Q: The target is a glutathione S-transferase family protein from Microvirga.

Target sequence: MVGTTWWSEDRFEQADVLSWISFQQSSLMLPLAQLRLHRARHPHRFVDPQMVKGWEQQAGQALGCLNDRLSELSDSDWLATAGHPSVADVVVYPYTRLARIGGIDLEVMPAVGKWLQRFESLPNYSPLIPGHPELNESTVEML

Starting binder: MSEDEKAIEEFDESFKPKDFMDYFGFVYARAGKEEAEERLLRKIEKHPPSPEEIKKSAKDFALLH

A model of the two together, with the target as the first chain:
Amino acid sequence: MVGTTWWSEDRFEQADVLSWISFQQSSLMLPLAQLRLHRARHPHRFVDPQMVKGWEQQAGQALGCLNDRLSELSDSDWLATAGHPSVADVVVYPYTRLARIGGIDLEVMPAVGKWLQRFESLPNYSPLIPGHPELNESTVEML
Amino acid sequence: MSEDEKAIEEFDESFKPKDFMDYFGFVYARAGKEEAEERLLRKIEKHPPSPEEIKKSAKDFALLH
């Protein structure tokens, strides 16, 4: 068993890991990073409301896709690998966990929520933002 | 050689496993998905990142970008 590795010797699982890294780059990163930038880091900078709507739409589609895939997993499986997490989970986790800071309601995606809790129960887990429990905190500001 | 190819080769020379998400994003933006996946696979095979390096890279990337 390669049980402590975040990788896999199975070529199909390797391809799935790389595909999830690409999903992070192509589908999650841009809309979620822009929403965090707009709603938390630089809330006073003007942004066209139509761009914000577009980012919310893109984020909803990407997180919905993630939720659908996670809904298909058995209790022991992870995004790309059976029985153990991989680079795929580690890479997809931060943007997904921080989506609340961009104003996205994760409660409407229950499989995402379950997966986040599983990830946060892993050995040696540490919070993404020191001093802030990522599970319930939002920095979305009233503007 | 294009400026993008030169930049990718410069990052190849300085690559460290803890920077794998920055590397992937850098190649993805300049050469596309397939090249980024192929190059990252080769990097992982040659320089397997530790679990701590993977976690640090993913966290730092998400908090920066």
């Amino acid at each position: 068993m390669v049980g402590t590795t975040w990788w896999s010797e199975d070529r199909f699982e390797q391809a799935d890991v790389l595909s999830w890294i690409s999903f992070q780059q192509s589908s999650l990163m841009l809309p979620l990073a822009q929403l965090r930038l707009h709603r938390a880091r630089h809330p006073h900078r003007f942004v066209d409301p139509q761009m914000v709507k577009g980012w919310e739409q893109q984020a909803g589609q990407a997180l919905g896709c993630l939720n659908d895939r996670l809904s298909e997993l058995s209790d022991s499986d992870w995004l790309a690998t059976a029985g153990h997490p991989s680079v795929a989970d580690v890479v997809v986790y931060p943007y997904t966990r921080l989506a609340r800071i961009g104003g996205i309601d994760l409660e409407v995606m229950p499989a995402v929520g379950k997966w986040l809790q599983r990830f946060e129960s892993l050995p040696n887990y540490s919070p993404l933002i020191p001093g802030h429990p990522e599970l319930n905190e939002s920095t979305v500001e009233m503007l | 050689m294009s400026e993008d190819e030169k930049a990718i080769e410069e990052f190849d020379e300085s690559f460290k496993p803890k920077d794998f998400m920055d590397y992937f994003g850098f190649v993805y933006a300049r050469a596309g998905k397939e090249e980024a996946e192929e190059r990252l696979l080769r990097k992982i095979e040659k320089h397997p990142p530790s679990p701590e390096e993977i976690k640090k890279s993913a966290k730092d990337f998400a908090l920066l970008h």

A: Every structure, and every gain, loss or tie described here, is computed rather than measured.

Q: Does mutating the binder's isoleucine 54 to asparagine sacrifice binding strength?

A: Yes, predicted strength falls sharply. Ile54, in the fourth helix, rests against the target's Trp6, Val87 and Val90, whereas the variant cannot be placed reliably. A polar amide probably suits this greasy patch poorly.

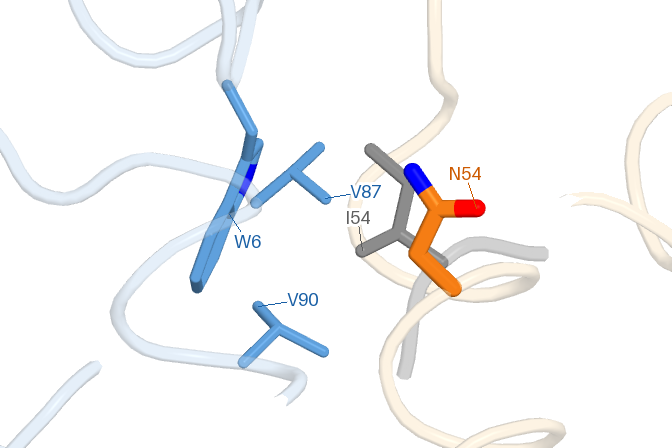
Isoleucine 54 to asparagine beside target Trp6, Val87 and Val90, with the old side chain gray, the new one orange and target residues blue. Throughout, dashed lines are the polar contacts of just the one model drawn; the discussion ignores those that don't recur across predictions.

Q: Briefly: glutamate 13 to lysine plus methionine 21 to leucine, and binding?

A: Predicted to impair it greatly. Position 13 makes no lasting contact either way. In the second helix, Leu21 keeps methionine's contact with target Val91 and adds a backbone hydrogen bond to target Gln25, but loses target Ile21. Binder Tyr28 also leaves Gln25. Branched leucine may fit less well, though the charge reversal could contribute.

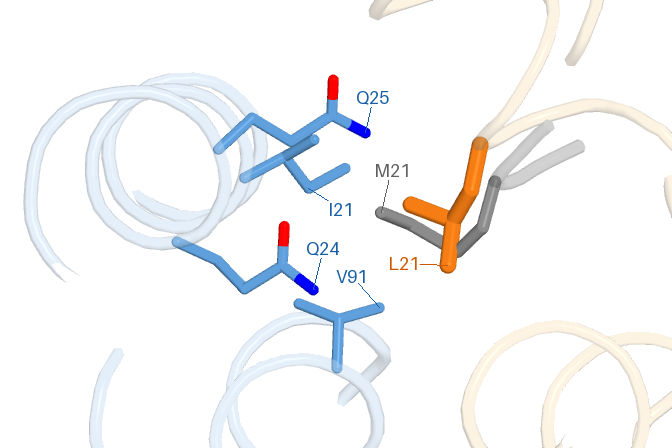
Methionine 21 to leucine, with target Ile21, Gln25 and Val91.

Q: Compare the incumbent with a variant taking lysine 55 to serine and leucine 63 to arginine: which binds more tightly?

A: The incumbent, by a wide predicted margin. Lys55 hydrogen-bonds to the backbone of target Asn124, while the short serine only grazes target Val90. Arg63 retains the backbone hydrogen bond to target Arg41, but brings like charges close. Either mutation could be responsible.

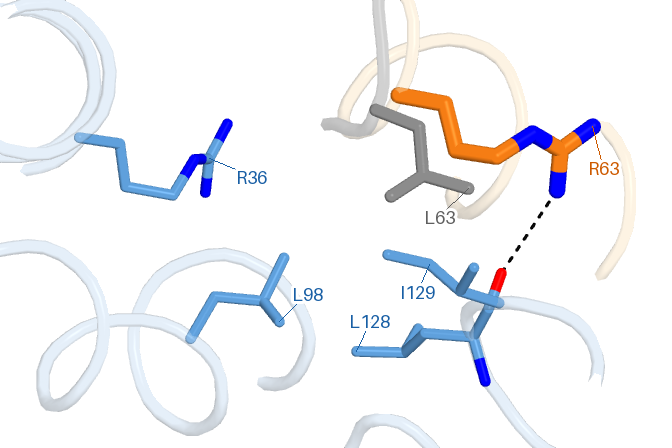
Leucine 63 to arginine, with target Arg36, Leu98, Leu128 and Ile129.

Q: If we mutate glycine 25 to alanine, do we lose affinity?

A: No, we gain predicted affinity, and this becomes the incumbent. Both residues merely brush target Gln25, so contacts do not explain it. Alanine may steady the binder's second helix.

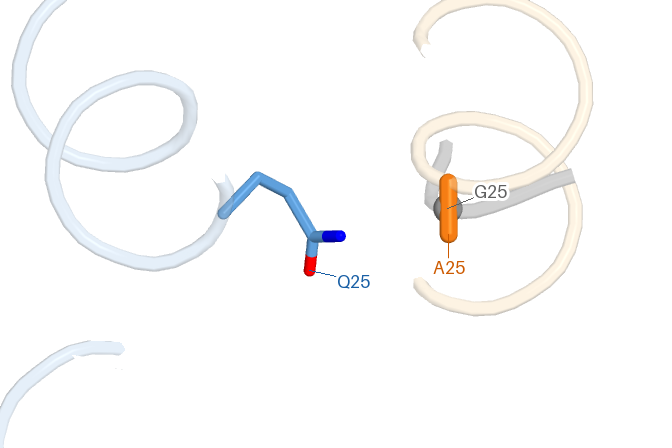
Glycine 25 to alanine, beside target Gln25.

Q: Does phenylalanine 20 to tyrosine, with leucine 63 to proline, sacrifice strength?

A: Yes, heavily in the prediction, and no dependable binding arrangement emerges. Phe20 lies against target Val87 and Val91, while Leu63 touches target Ile129 and bonds through its backbone to Arg41. A hydroxyl may be unwelcome among valines, and proline may distort the helix end; the trial cannot separate these.

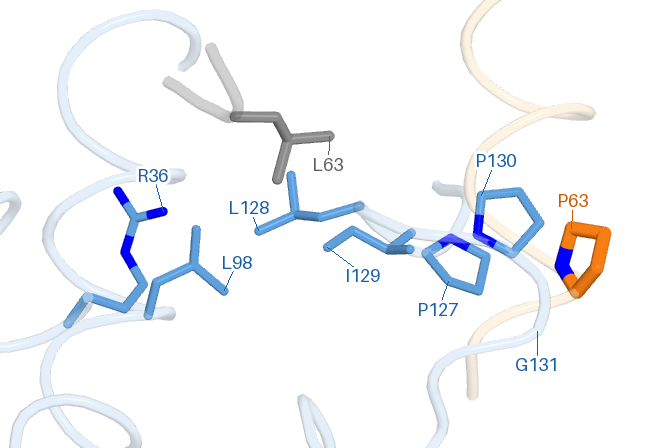
Leucine 63 to proline, overlaid on the earlier pose near target Arg36, Leu128 and Ile129.

Q: Briefly: alanine 58 to phenylalanine?

A: Expected to impair binding severely. Ala58 nestles against target Val90 and Val91, and the variant has no convincing placement. There is probably too little room for a ring.

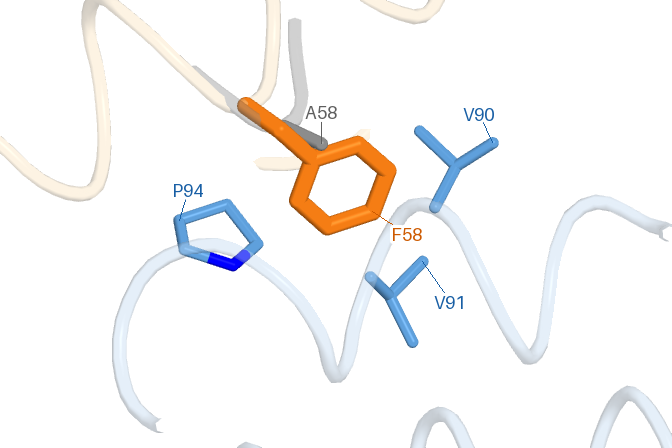
Alanine 58 to phenylalanine, with target Val90, Val91 and Pro94.

Q: Which binds more tightly, the incumbent or a variant with phenylalanine 24 to methionine and lysine 33 to asparagine?

A: The incumbent is predicted to, by far. Phe24 covers target Ile21, Ser22 and Gln25, and Lys33, in the third helix, also leans on Ser22. The variant's position is uncertain. Losing the flat ring, lysine's reach or both may undermine this patch.

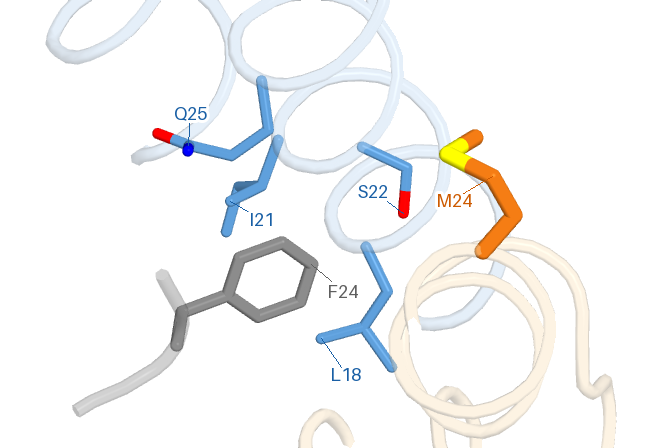
Phenylalanine 24 to methionine, overlaid on the earlier pose near target Ile21, Ser22 and Gln25.

Q: If we mutate glutamate 37 to phenylalanine and phenylalanine 61 to aspartate, do we lose affinity?

A: Yes, computed affinity plunges, with no trustworthy pose. Glu37 touches target Leu18 and hydrogen-bonds to Ser22, a bond phenylalanine's side chain cannot make. Phe61 sits against target Met29 and Tyr95, a poor setting for a charge. Both mutations are plausible causes.

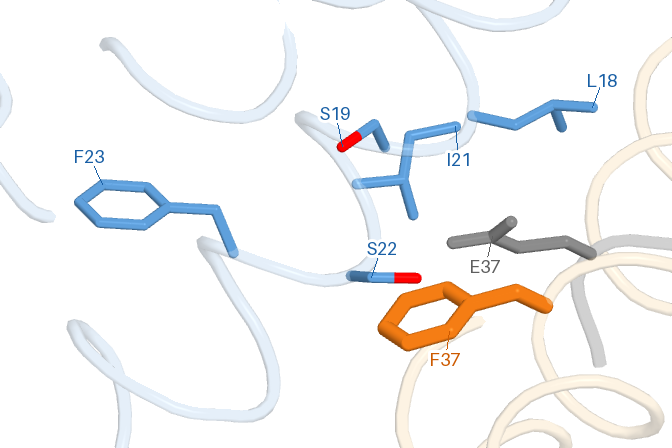
Glutamate 37 to phenylalanine, overlaid on the earlier pose near target Leu18 and Ser22.

Q: Does phenylalanine 61 to threonine sacrifice strength?

A: Yes, the predicted loss is large, and the binder finds no clear seat. This single mutation suggests the ring matters: small, polar threonine probably cannot cover target Met29 and Tyr95.

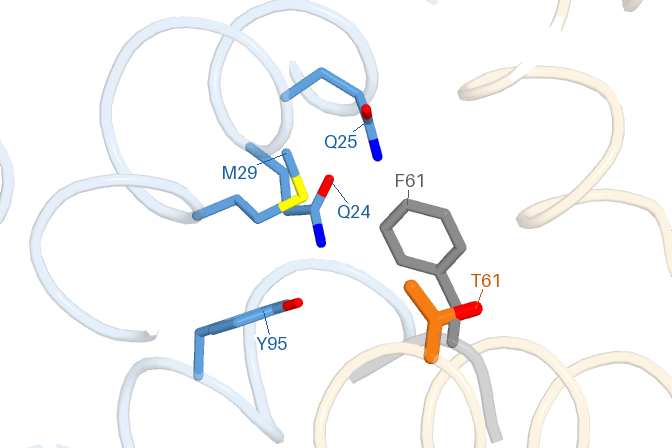
Phenylalanine 61 to threonine, with target Met29 and Tyr95.

Q: Briefly: lysine 55 to glutamine plus lysine 59 to glutamine?

A: Predicted to improve binding, so both carry forward. Gln55 keeps the hydrogen bond to the target's Asn124 backbone, adds one to the Ser126 backbone, and lies against Val90, Tyr125 and Ser126. Gln59 still touches target Leu128 and also bonds to the Ser126 backbone. Amides both donate and accept hydrogen bonds, which likely suits this loop, though the credit belongs to the pair.

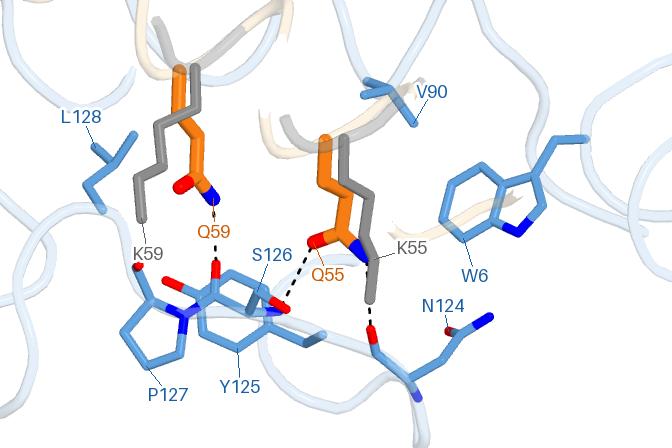
Lysines 55 and 59 to glutamine, with target Val90, Asn124, Tyr125, Ser126 and Leu128.

Q: Set the new incumbent against tyrosine 28 to alanine with phenylalanine 61 to tyrosine: which binds more tightly?

A: The incumbent, by a large computed margin. Ala28 gives up tyrosine's contacts with target Ser22 and Gln25. Tyr61 keeps target Gln25 and Met29 but loses Tyr95. Elsewhere, binder Met21 and Lys33 slip off target Ile21 and Ser22. The missing ring, the added hydroxyl or both may be costly.

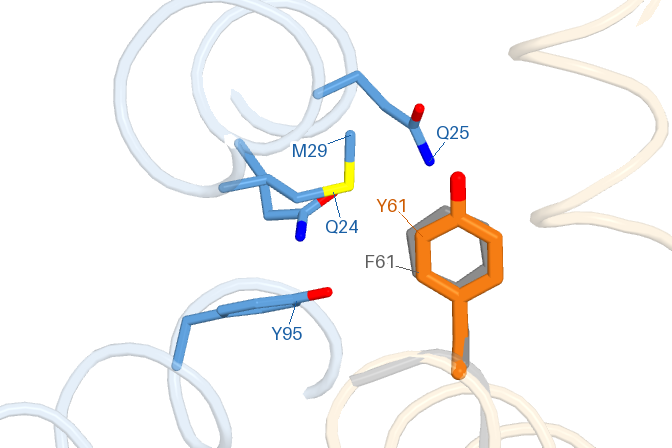
Phenylalanine 61 to tyrosine, with target Gln25, Met29 and Tyr95.

Q: If we mutate lysine 33 to arginine and leucine 41 to alanine, do we lose affinity?

A: No, predicted affinity is about the same, and the incumbent stays. Arg33 keeps target Ser22 and hydrogen-bonds to Ser19, while Ala41 still touches target Trp7 and Leu18. Binder Glu45 gains a hydrogen bond to Trp7, and binder Met21 loses target Ile21. Gains and losses may cancel.

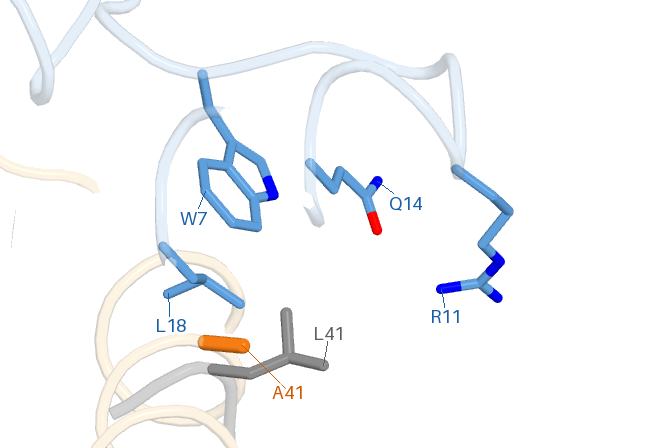
Leucine 41 to alanine, with target Trp7 and Leu18.

Q: Does glutamate 38 to arginine, with serine 50 to threonine, sacrifice strength?

A: No, modelled strength is roughly preserved, and neither is adopted. Position 38, in the third helix, and position 50, in a loop, make no lasting target contact before or after, which may explain the tolerance. Binder Leu63 picks up target Ile129 without evident benefit.

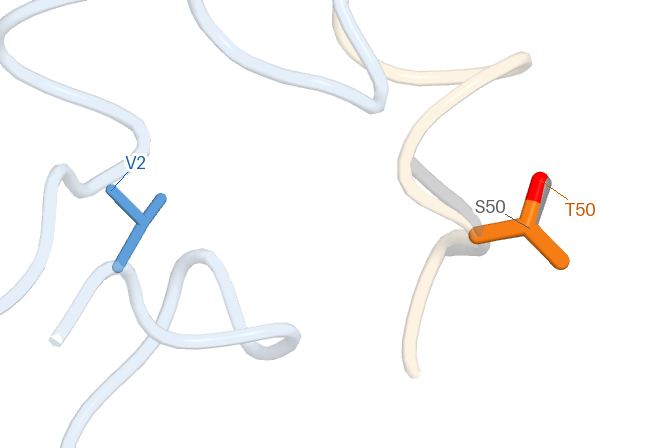
Serine 50 to threonine, with target Val2.

Q: Briefly: alanine 58 to leucine?

A: Predicted to impair binding greatly. Leu58 keeps target Val90, loses Val91 and reaches Pro94, Phe119 and Leu128. The binder shifts, gaining some contacts while its Met21, Tyr28 and Leu40 leave target Ile21, Ser22 and Leu18, respectively. As with phenylalanine, bulk here seems to disrupt the wider fit.

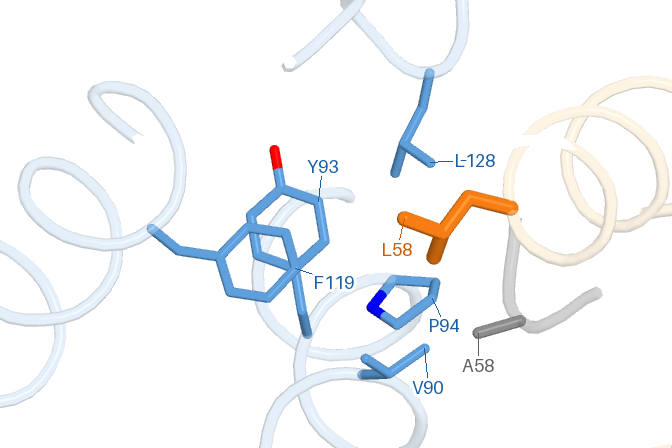
Alanine 58 to leucine, with the old binder overlaid on the new pose near target Val90, Pro94, Phe119 and Leu128.

Q: Which binds more tightly, the incumbent or phenylalanine 24 to leucine with proline 51 to methionine?

A: The incumbent, and the predicted gap is wide. Leu24 keeps target Ile21 and Gln25 but loses Ser22. Met51 retains proline's contact with target Trp6 and adds Asn124, yet binder Ala58 loses target Val91, among other rearrangements. Both variants lacking the Phe24 ring fare badly, hinting that it matters, but each carries a second mutation.

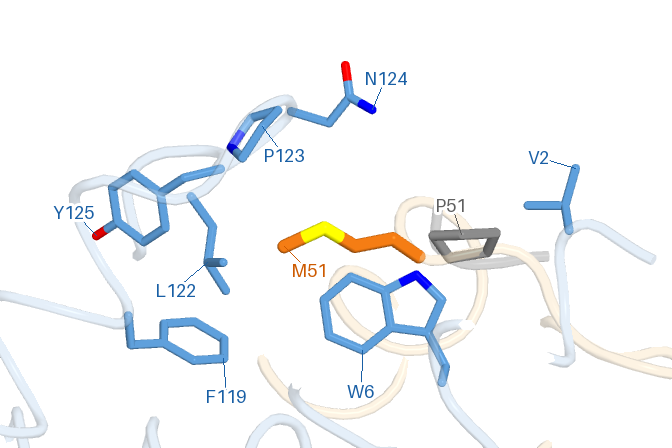
Proline 51 to methionine, with target Trp6 and Asn124.

Q: If we mutate leucine 40 to isoleucine and serine 50 to threonine, do we lose affinity?

A: No, predicted affinity rises, and both are kept. Leu40 rests on target Leu18, whereas Ile40 only skims Leu18 and Ile21, and Thr50 has no stable contact. Binder Phe20 and Ile54 even lose target Val91 and Trp6, so contacts do not explain the gain. Thr50 appeared earlier in a neutral pair, which hints at Ile40 without isolating it.

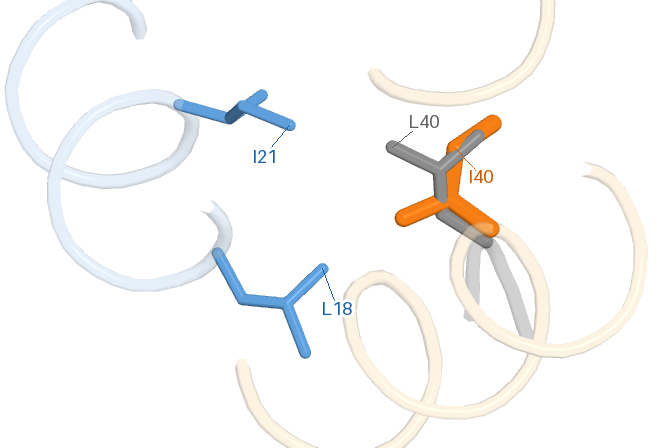
Leucine 40 to isoleucine, with target Leu18 and Ile21.

Q: Which design is best overall?

A: This latest incumbent, carrying Ala25, Ile40, Thr50, Gln55 and Gln59. It is predicted to bind far better than the start, with a confidently modelled interface.

Final binder: MSEDEKAIEEFDESFKPKDFMDYFAFVYARAGKEEAEERILRKIEKHPPTPEEIQKSAQDFALLH

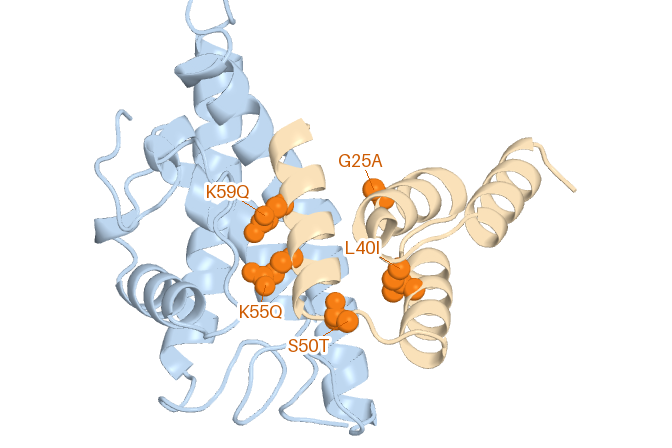
The final complex, with the target pale blue, the binder pale orange and side chains differing from the start as orange spheres.

Q: What does this target want from a binder?

A: The predictions favor a closely fitted hydrophobic center. Single mutations support binder Ile54 against target Val87 and Val90, a small Ala58 against Val90 and Val91, and the Phe61 ring against Met29 and Tyr95. They also favor alanine over glycine at binder position 25.

Paired mutations suggest, less firmly, keeping binder Phe20, Met21, Phe24 and Tyr28 over the target's Ile21, Ser22, Gln25, Val87 and Val91. Around the edge, the predictions favor binder glutamines 55 and 59 bonding to the target's Asn124 and Ser126 backbone, Glu37 bonding to target Ser22, and Leu63 beside target Ile129.

They disfavor bulk at binder position 58 and small polar residues at 54 or 61. Extra contacts appear to be of little use when they displace the rest of the interface.